A nanobody against a PilZ domain-containing protein

The starting design was a nanobody, modelled lying across the strands of a PilZ domain-containing protein from Bacillaceae. Every structure and every effect on binding here came from prediction, not from laboratory measurement.

Target sequence: MADERRIEPFRYSFNEPLPGFYNKKLSPNISGPLQVKDISLNGLRFSCDENPDLSMKDEVLLSFIYHKETYSAEGRIIWISSDNRTMTCGVNVFMFPESLRNEIYRLGESLNKNKNFI

Starting nanobody: QVQLVESGGGSVQPGGSLRLSCVVSGYTLSILMTGWFRQVPGKGLEWVSGINVVTGTTYYADSVKGRFTISQDNAKNTVYLQMNSLKPEDTAMYYCAAFGYDYYNYKPYLYWGKGTQVTVSS

A model of the two together, with the target as the first chain:
Amino acid sequence: MADERRIEPFRYSFNEPLPGFYNKKLSPNISGPLQVKDISLNGLRFSCDENPDLSMKDEVLLSFIYHKETYSAEGRIIWISSDNRTMTCGVNVFMFPESLRNEIYRLGESLNKNKNFI
Amino acid sequence: QVQLVESGGGSVQPGGSLRLSCVVSGYTLSILMTGWFRQVPGKGLEWVSGINVVTGTTYYADSVKGRFTISQDNAKNTVYLQMNSLKPEDTAMYYCAAFGYDYYNYKPYLYWGKGTQVTVSS
Repeated sequence: MADERRIEPFRYSFNEPLPGFYNKKLSPNISGPLQVKDISLNGLRFSCDENPDLSMKDEVLLSFIYHKETYSAEGRIIWISSDNRTMTCGVNVFMFPESLRNEIYRLGESLNKNKNFI
Repeated sequence: QVQLVESGGGSVQPGGSLRLSCVVSGYTLSILMTGWFRQVPGKGLEWVSGINVVTGTTYYADSVKGRFTISQDNAKNTVYLQMNSLKPEDTAMYYCAAFGYDYYNYKPYLYWGKGTQVTVSS
């Protein structure tokens, strides 16, 4: 039988959002600061100031800081939610760098251990 | 490789002002954004302000809007943060950052400096 405890994909929510920057891949001058809210093996969610030049399906490049290290990612915006000058974007990430992928695995293992103890 | 050197930090009383400077030097890359982060010891980095180098568009965290002003002098490769009406909660190490895209390697980059300390206390 399928393991129903694994229906939902892993997502790690940061206690304090990670600061960084984005740009549109095909129009790099369309850029701005961001805050990474959560991350998974398939994507991430970030917030930023409202930017009318960001749209669904735009490809973006991201860089952010975690534990004094810079990480980068490339992906496509798959949803946008706007709320009073703030935009939140869900990104499907094409490829994480190996170091960031390893960190995501470590975060996922920590959550699984906690679930197993409860 | 881009290097960033912050200066202008120091100690002031609440309500005071400081002007931070960040000299951007070294290897020439396509810089898209420059800006400032800050960190209170024992806490994560907090985004403060940024400026789009090409368009001049400025960005501010809600906690500093109306009090801080970011500007740039491209002739001197320098980014400034004018901090007015300083509060004790503005006490932090302030880091300058440069974000850009390396078209040769198809990679974004984010460089940041060693920081300059700002202390606001009575």

Residues are numbered sequentially along each chain, not by an antibody scheme. The binder's framework residues F37, L45 and W112 covered a hydrophobic patch formed by target P19, F21 and I65, while its Q39 and Y95 hydrogen-bonded to target K68. CDR1 and CDR2 lay along the target from P28 to P33, and CDR3 reached across target F21, L61 and S63. Each trial mutated the best design so far, which we call the template.

1. With L32→P + V53→T + F99→G + P108→S, the binder was expected to bind far less tightly. No reliable pose emerged. In the template, binder L32 had rested on target N23 and P28, F99 on target F21, Y22, N23 and S63, and P108 on target L61; V53 had no lasting contact. Losing the F99 ring probably left a hollow, but no single mutation could be blamed.

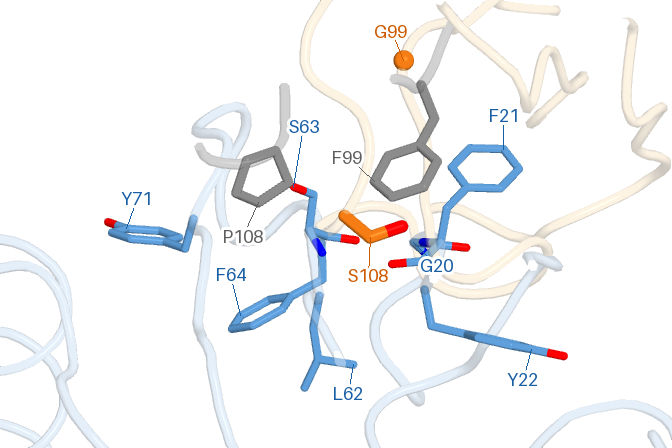
F99→G and P108→S overlaid on the template's pose near target F21, Y22 and S63, with old side chains gray, new ones orange and target residues blue. Here and below, any dashes link polar atoms that lie close in one sampled model; a bond that most other predictions lack is treated as absent in the text.

2. For N52→Y + Y59→F + Y101→A + L110→G, the model indicated severely impaired binding. It could not place the binder with confidence. Binder N52 and Y59 had hydrogen-bonded to the target's N29–S31 stretch, Y101 had touched target L61, and L110 had nestled among target F21, S63, F64, I65 and T70. Polar anchors and hydrophobic bulk changed together, and either may have mattered.

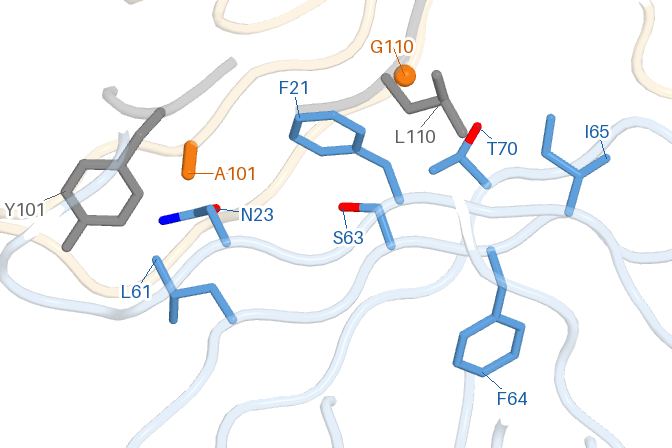
L110→G and Y101→A beside target F21, L61 and I65.

3. Against the target, the I31→P variant was predicted to perform better than the template. Neither residue at this CDR1 position touched the target consistently, so contacts did not explain the gain. Proline restricts the backbone and may have steadied the loop. The mutation was carried forward.

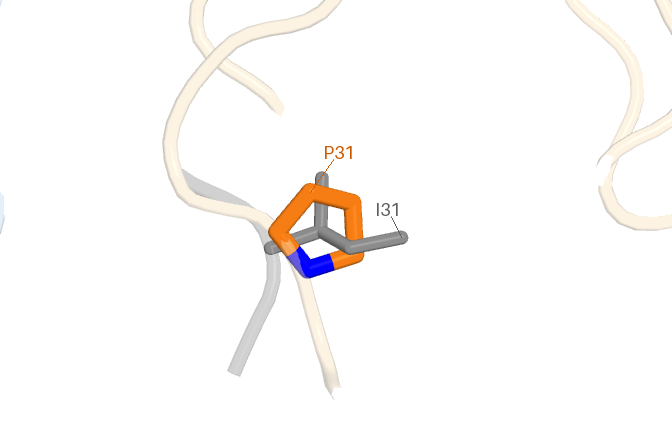
I31→P, with no target residue close enough to be drawn.

4. F99→H made predicted binding stronger. The phenylalanine in CDR3 had simply leaned on target F21, Y22, N23 and S63. Histidine gave up Y22, kept F21 and formed hydrogen bonds to N23 and S63. This spot mixes an aromatic surface with polar side chains, so a small ring with polar nitrogens plausibly suited both. H99 joined the template.

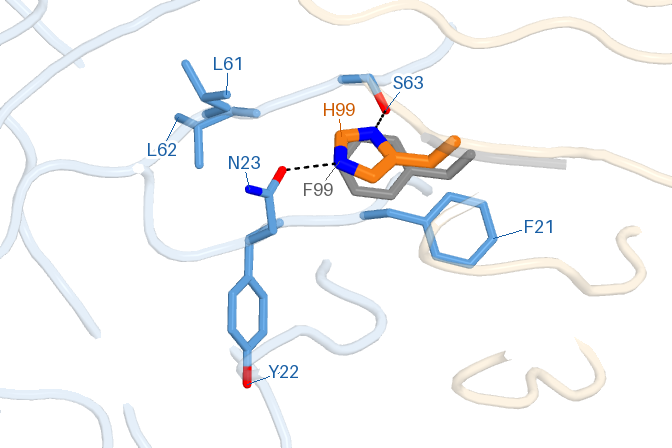
F99→H among target F21, Y22, N23 and S63.

5. Put simply, T55→L + H99→D + Y101→L + P108→H made the modelled binder stick far less tightly. It had no dependable pose. Binder T55 had only grazed target N29, while Y101 had met target L61, and P108 target L61 and S72. Aspartate at 99 replaced the ring against target F21 with a negative charge, a plausible cost that this trial did not isolate.

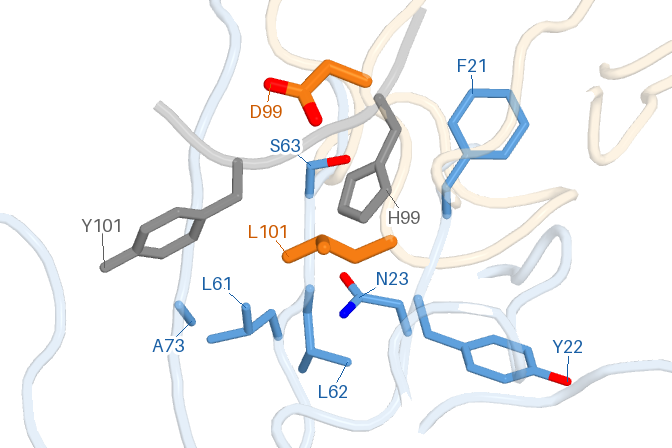
H99→D and Y101→L overlaid on the template's pose near target F21, N23, L61 and S63.

6. With Y106→G, the binder was expected to bind about as tightly as before. This CDR3 position had no stable target contact with either residue, so the large ring seemed dispensable. The template kept its tyrosine.

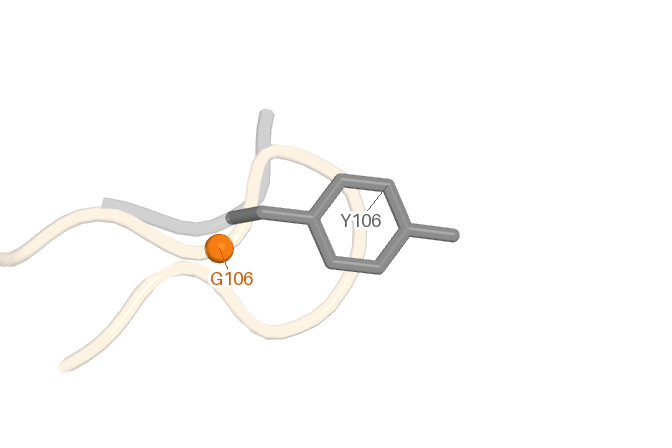
Y106→G, with no target residue within drawing range.

7. The model's output for G35→R + N52→K + Y59→I + L110→W was greatly impaired binding. No trustworthy pose was found. Binder G35 had just brushed target F21, and L110 had fitted between target F21, I65 and their neighbours, so much larger residues may have crowded both sites. The CDR2 side chains that had hydrogen-bonded to target N29 and S31 were also replaced.

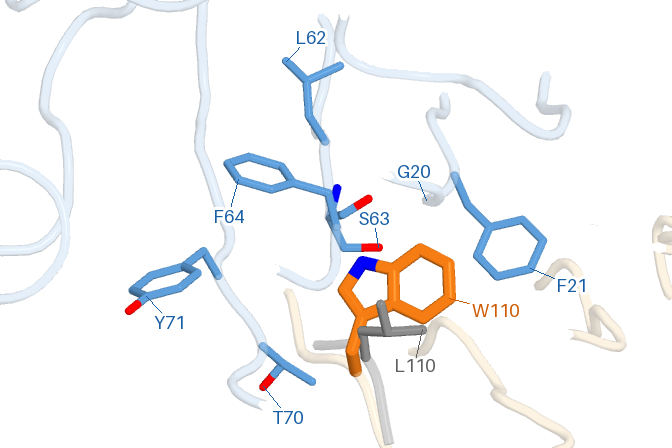
L110→W overlaid on the template's pose near target F21, S63, F64 and T70.

8. The Y101→F variant was predicted to perform on par with the template. Both rings lay against target L61, which suggested that this CDR3 contact was hydrophobic and the hydroxyl added little. The template stayed as it was.

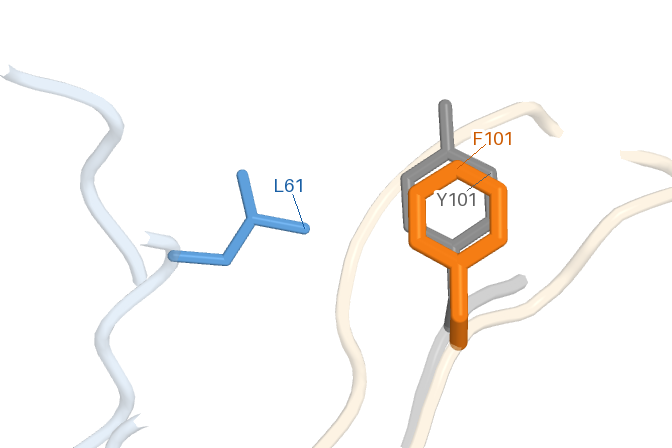
Y101→F beside target L61.

9. L110→F made computed binding weaker. Phenylalanine touched the same target residues as leucine: F21, S63, F64, I65 and T70. Elsewhere, binder H99 gained packing against target S63, but binder F37 lost target I65 and binder Y59 lost target D49. The larger, more rigid side chain may have nudged the surrounding interface out of place. Leucine was retained.

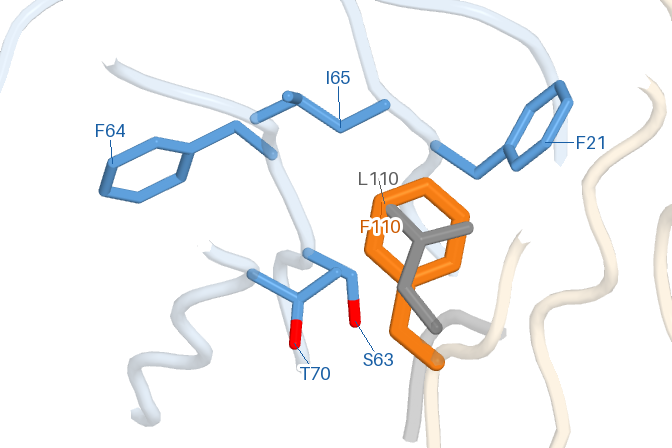
L110→F among target F21, S63, F64, I65 and T70.

10. In plain terms, G35→H + Y59→N + P108→S + L110→K was predicted to leave the binder sticking much less tightly. The model settled on no convincing pose. Lysine put a charge where binder L110 had met target F21 and I65, and histidine added bulk at 35, near target F21. The rings of binder Y59, over target P33, and P108, by target L61, went too, so the causes could not be separated.

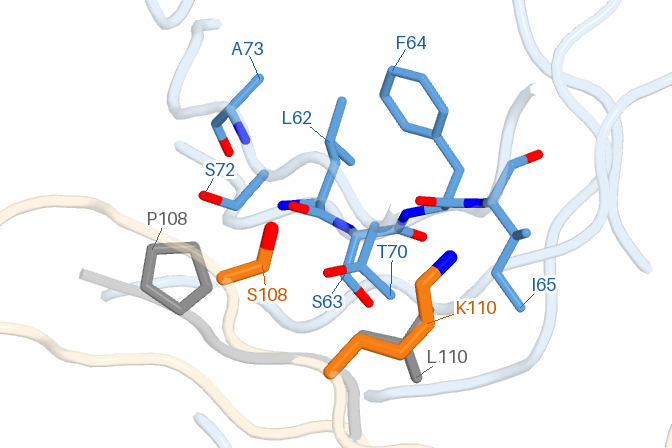
L110→K and P108→S overlaid on the template's pose near target S63, I65, T70 and S72.

11. With G35→S, the binder was expected to bind far less tightly. Serine pressed on target F21, which glycine had only skimmed. Binder M33 traded target S31 for P33, while binder Y59 lost target D49 and L110 lost target F64. These shifts look modest for so large a drop, but they suggest that even a small side chain at 35 disturbed the fit. An added contact is not necessarily a gain.

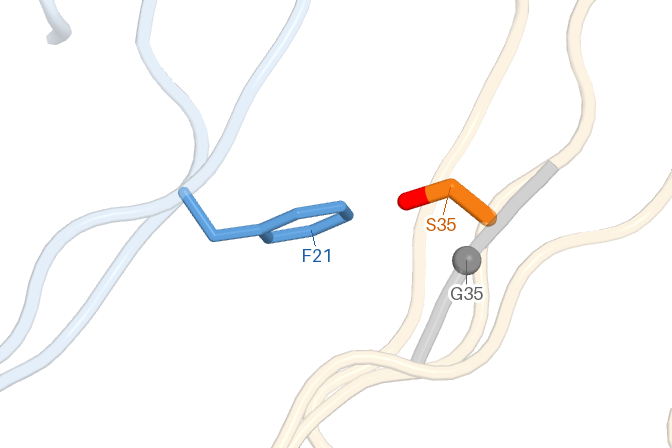
G35→S next to target F21.

12. For G35→L + Y59→T + H99→Y + Y101→F, the model reported sharply impaired binding. The binder shifted on the target. Its Y99 lay on target G20, F21 and S63 and hydrogen-bonded to S63, and its F101 reached target P28 as well as L61. But binder L35 only grazed target I65, T59 lacked the tyrosine's hold on target S31, P33 and D49, and L32 left target N23 and P28. Given trial 11, filling position 35 was a likely contributor.

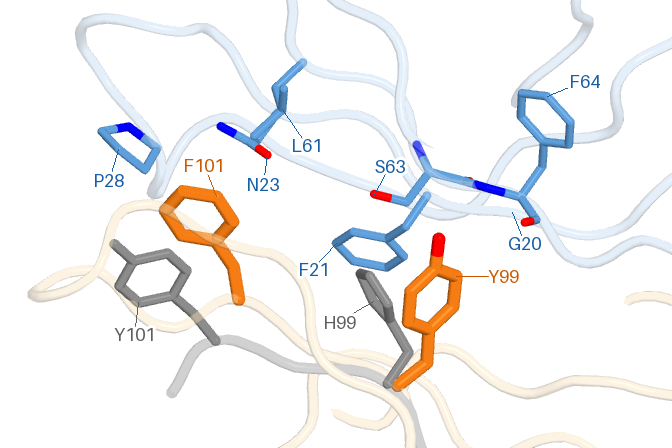
H99→Y and Y101→F near target F21, P28, L61 and S63, with the earlier binder overlaid on the variant's pose.

13. The G100→L + Y101→F + Y106→G + P108→S variant was predicted to outperform the template. All these positions lie in CDR3. Like the proline, binder S108 touched target L61, but it hydrogen-bonded to target N23 and, through backbone, to target S72. Binder F101 and Y103 gained target P28, and H99 now packed against target N23. Binder G106 brushed target K25 and L61, while position 100 still made no steady contact.

The mutations at 101 and 106 had been neutral alone, which pointed to S108, L100 or the combination, without deciding among them. P108→S had also appeared in trials 1 and 10, a reminder that a poor group result does not condemn each member. All four mutations entered the template.

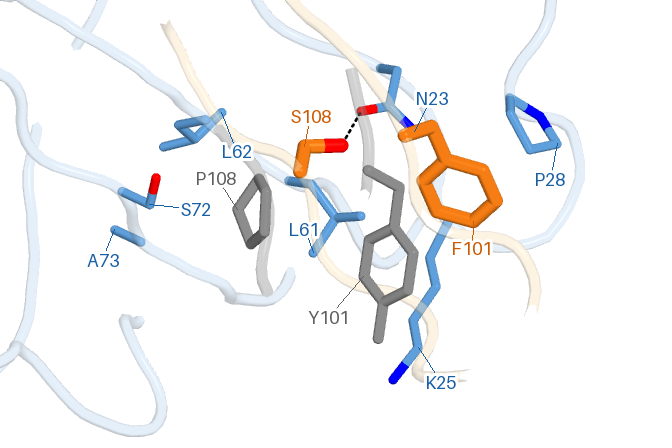
P108→S and Y101→F near target N23, P28, L61 and S72.

14. V54→G made predicted binding essentially no different. The CDR2 valine had rested on target N29, and glycine lost that contact. This touch on a target loop apparently contributed little. The template kept V54.

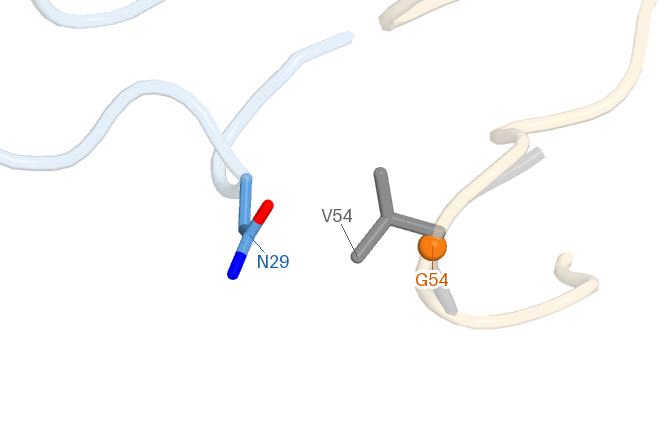
V54→G beside target N29.

15. Put simply, F101→Y left the modelled binder sticking much as before. Tyrosine covered target P28 and L61 just as phenylalanine had, so the hydroxyl again seemed unimportant, as in trial 8. F101 stayed.

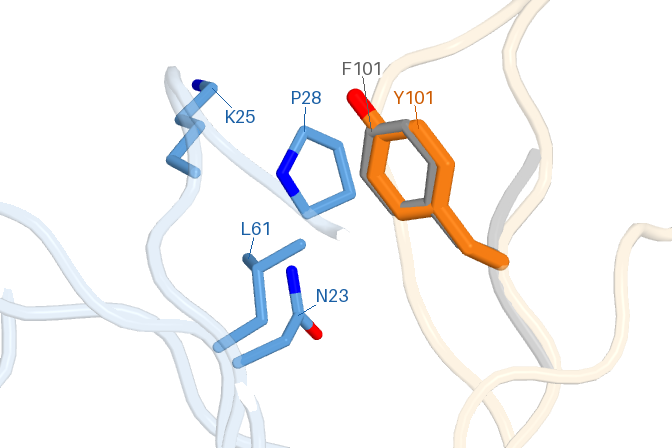
F101→Y near target P28 and L61.

16. With Y59→L + A97→G + F101→I + L110→Y, the binder was expected to bind much less tightly. Its placement became uncertain. Leucine could not supply binder Y59's hydrogen bond to the target S31 backbone, and isoleucine removed the ring over target P28 and L61. Binder A97 had only skimmed target F21. Tyrosine at 110 may have repeated the poor fit of trial 9, though it was not tested alone.

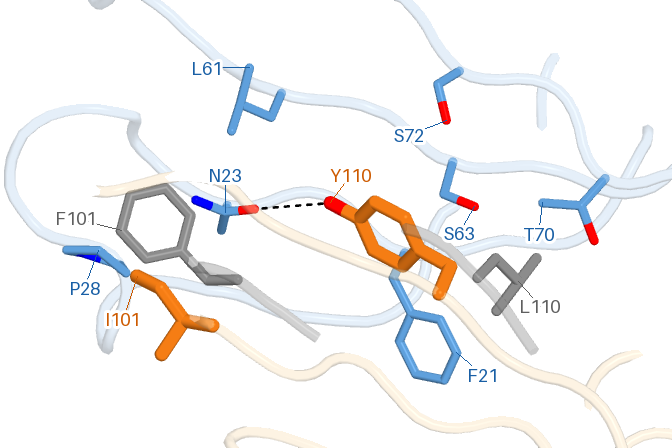
L110→Y and F101→I near target F21, P28, L61 and T70.

17. The model's output for L32→T + V54→H + Y59→R + H99→W was heavily impaired binding. There was no credible pose to inspect. Binder L32 had lain on target N23 and P28, V54 on target N29, and Y59 along target S31 to P33. Tryptophan may have been too large to reproduce H99's hydrogen bonds to target N23 and S63, but any of these mutations could have contributed.

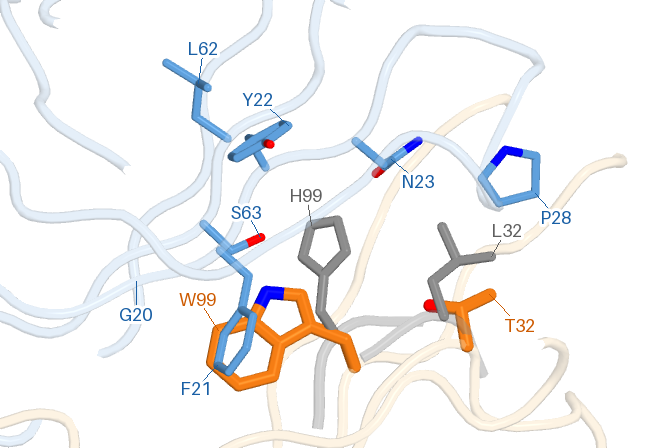
H99→W and L32→T near target F21, N23, P28 and S63.

18. Against the target, the M33→A variant was predicted to perform about as well as the template. Alanine in CDR1 kept the contact with target F21 but lost target S31 and G32. Binder L32 gained a backbone hydrogen bond to target S31, perhaps offsetting the loss. M33 was retained.

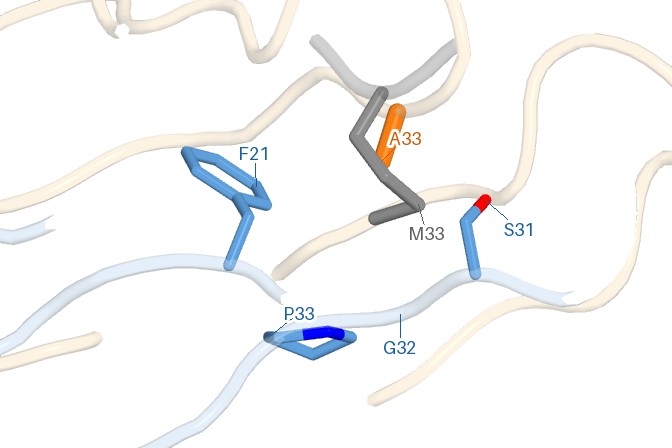
M33→A beside target F21, S31, G32 and P33.

The best design overall came from trial 13 and carried I31→P + F99→H + G100→L + Y101→F + Y106→G + P108→S. It was predicted to bind far better than the starting design, with a confidently modelled interface.

Final nanobody: QVQLVESGGGSVQPGGSLRLSCVVSGYTLSPLMTGWFRQVPGKGLEWVSGINVVTGTTYYADSVKGRFTISQDNAKNTVYLQMNSLKPEDTAMYYCAAHLFDYYNGKSYLYWGKGTQVTVSS

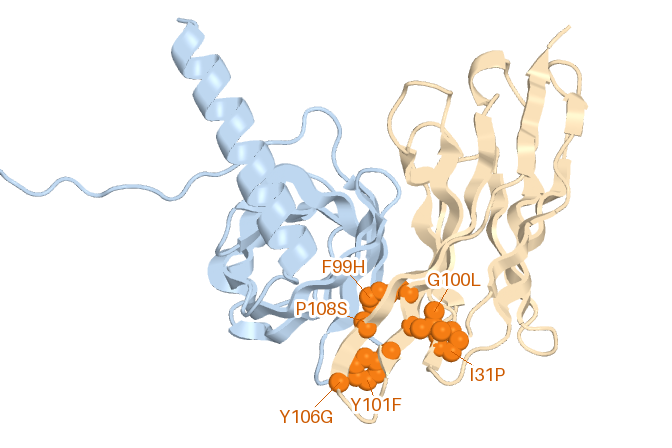
The whole final complex, with the target pale blue, the binder pale orange and side chains that differ from the start as orange spheres.

What did this target want? The predictions favored hydrophobic cover for target P19, F21 and I65, supplied by binder F37, L45, L110 and W112, although only position 110 was varied. There, leucine did better than phenylalanine. They favored glycine at binder position 35, next to target F21, and histidine at 99, touching F21 while hydrogen-bonding to target N23 and S63. Either phenylalanine or tyrosine served at 101, over target P28 and L61. Proline at 31 helped without a steady contact, and serine at 108 added hydrogen bonds as part of a favorable group.

Binder N52 and Y59 anchored the target's N29–P33 stretch, and binder Q39 held target K68. Every variant replacing N52 or Y59 fared badly, but always with other mutations, so keeping them is a precaution. Binder positions 33, 54 and 106 tolerated smaller residues. The predictions argued most directly against adding a side chain at 35 or enlarging the one at 110, and they warned against replacing several well-fitted contacts at once.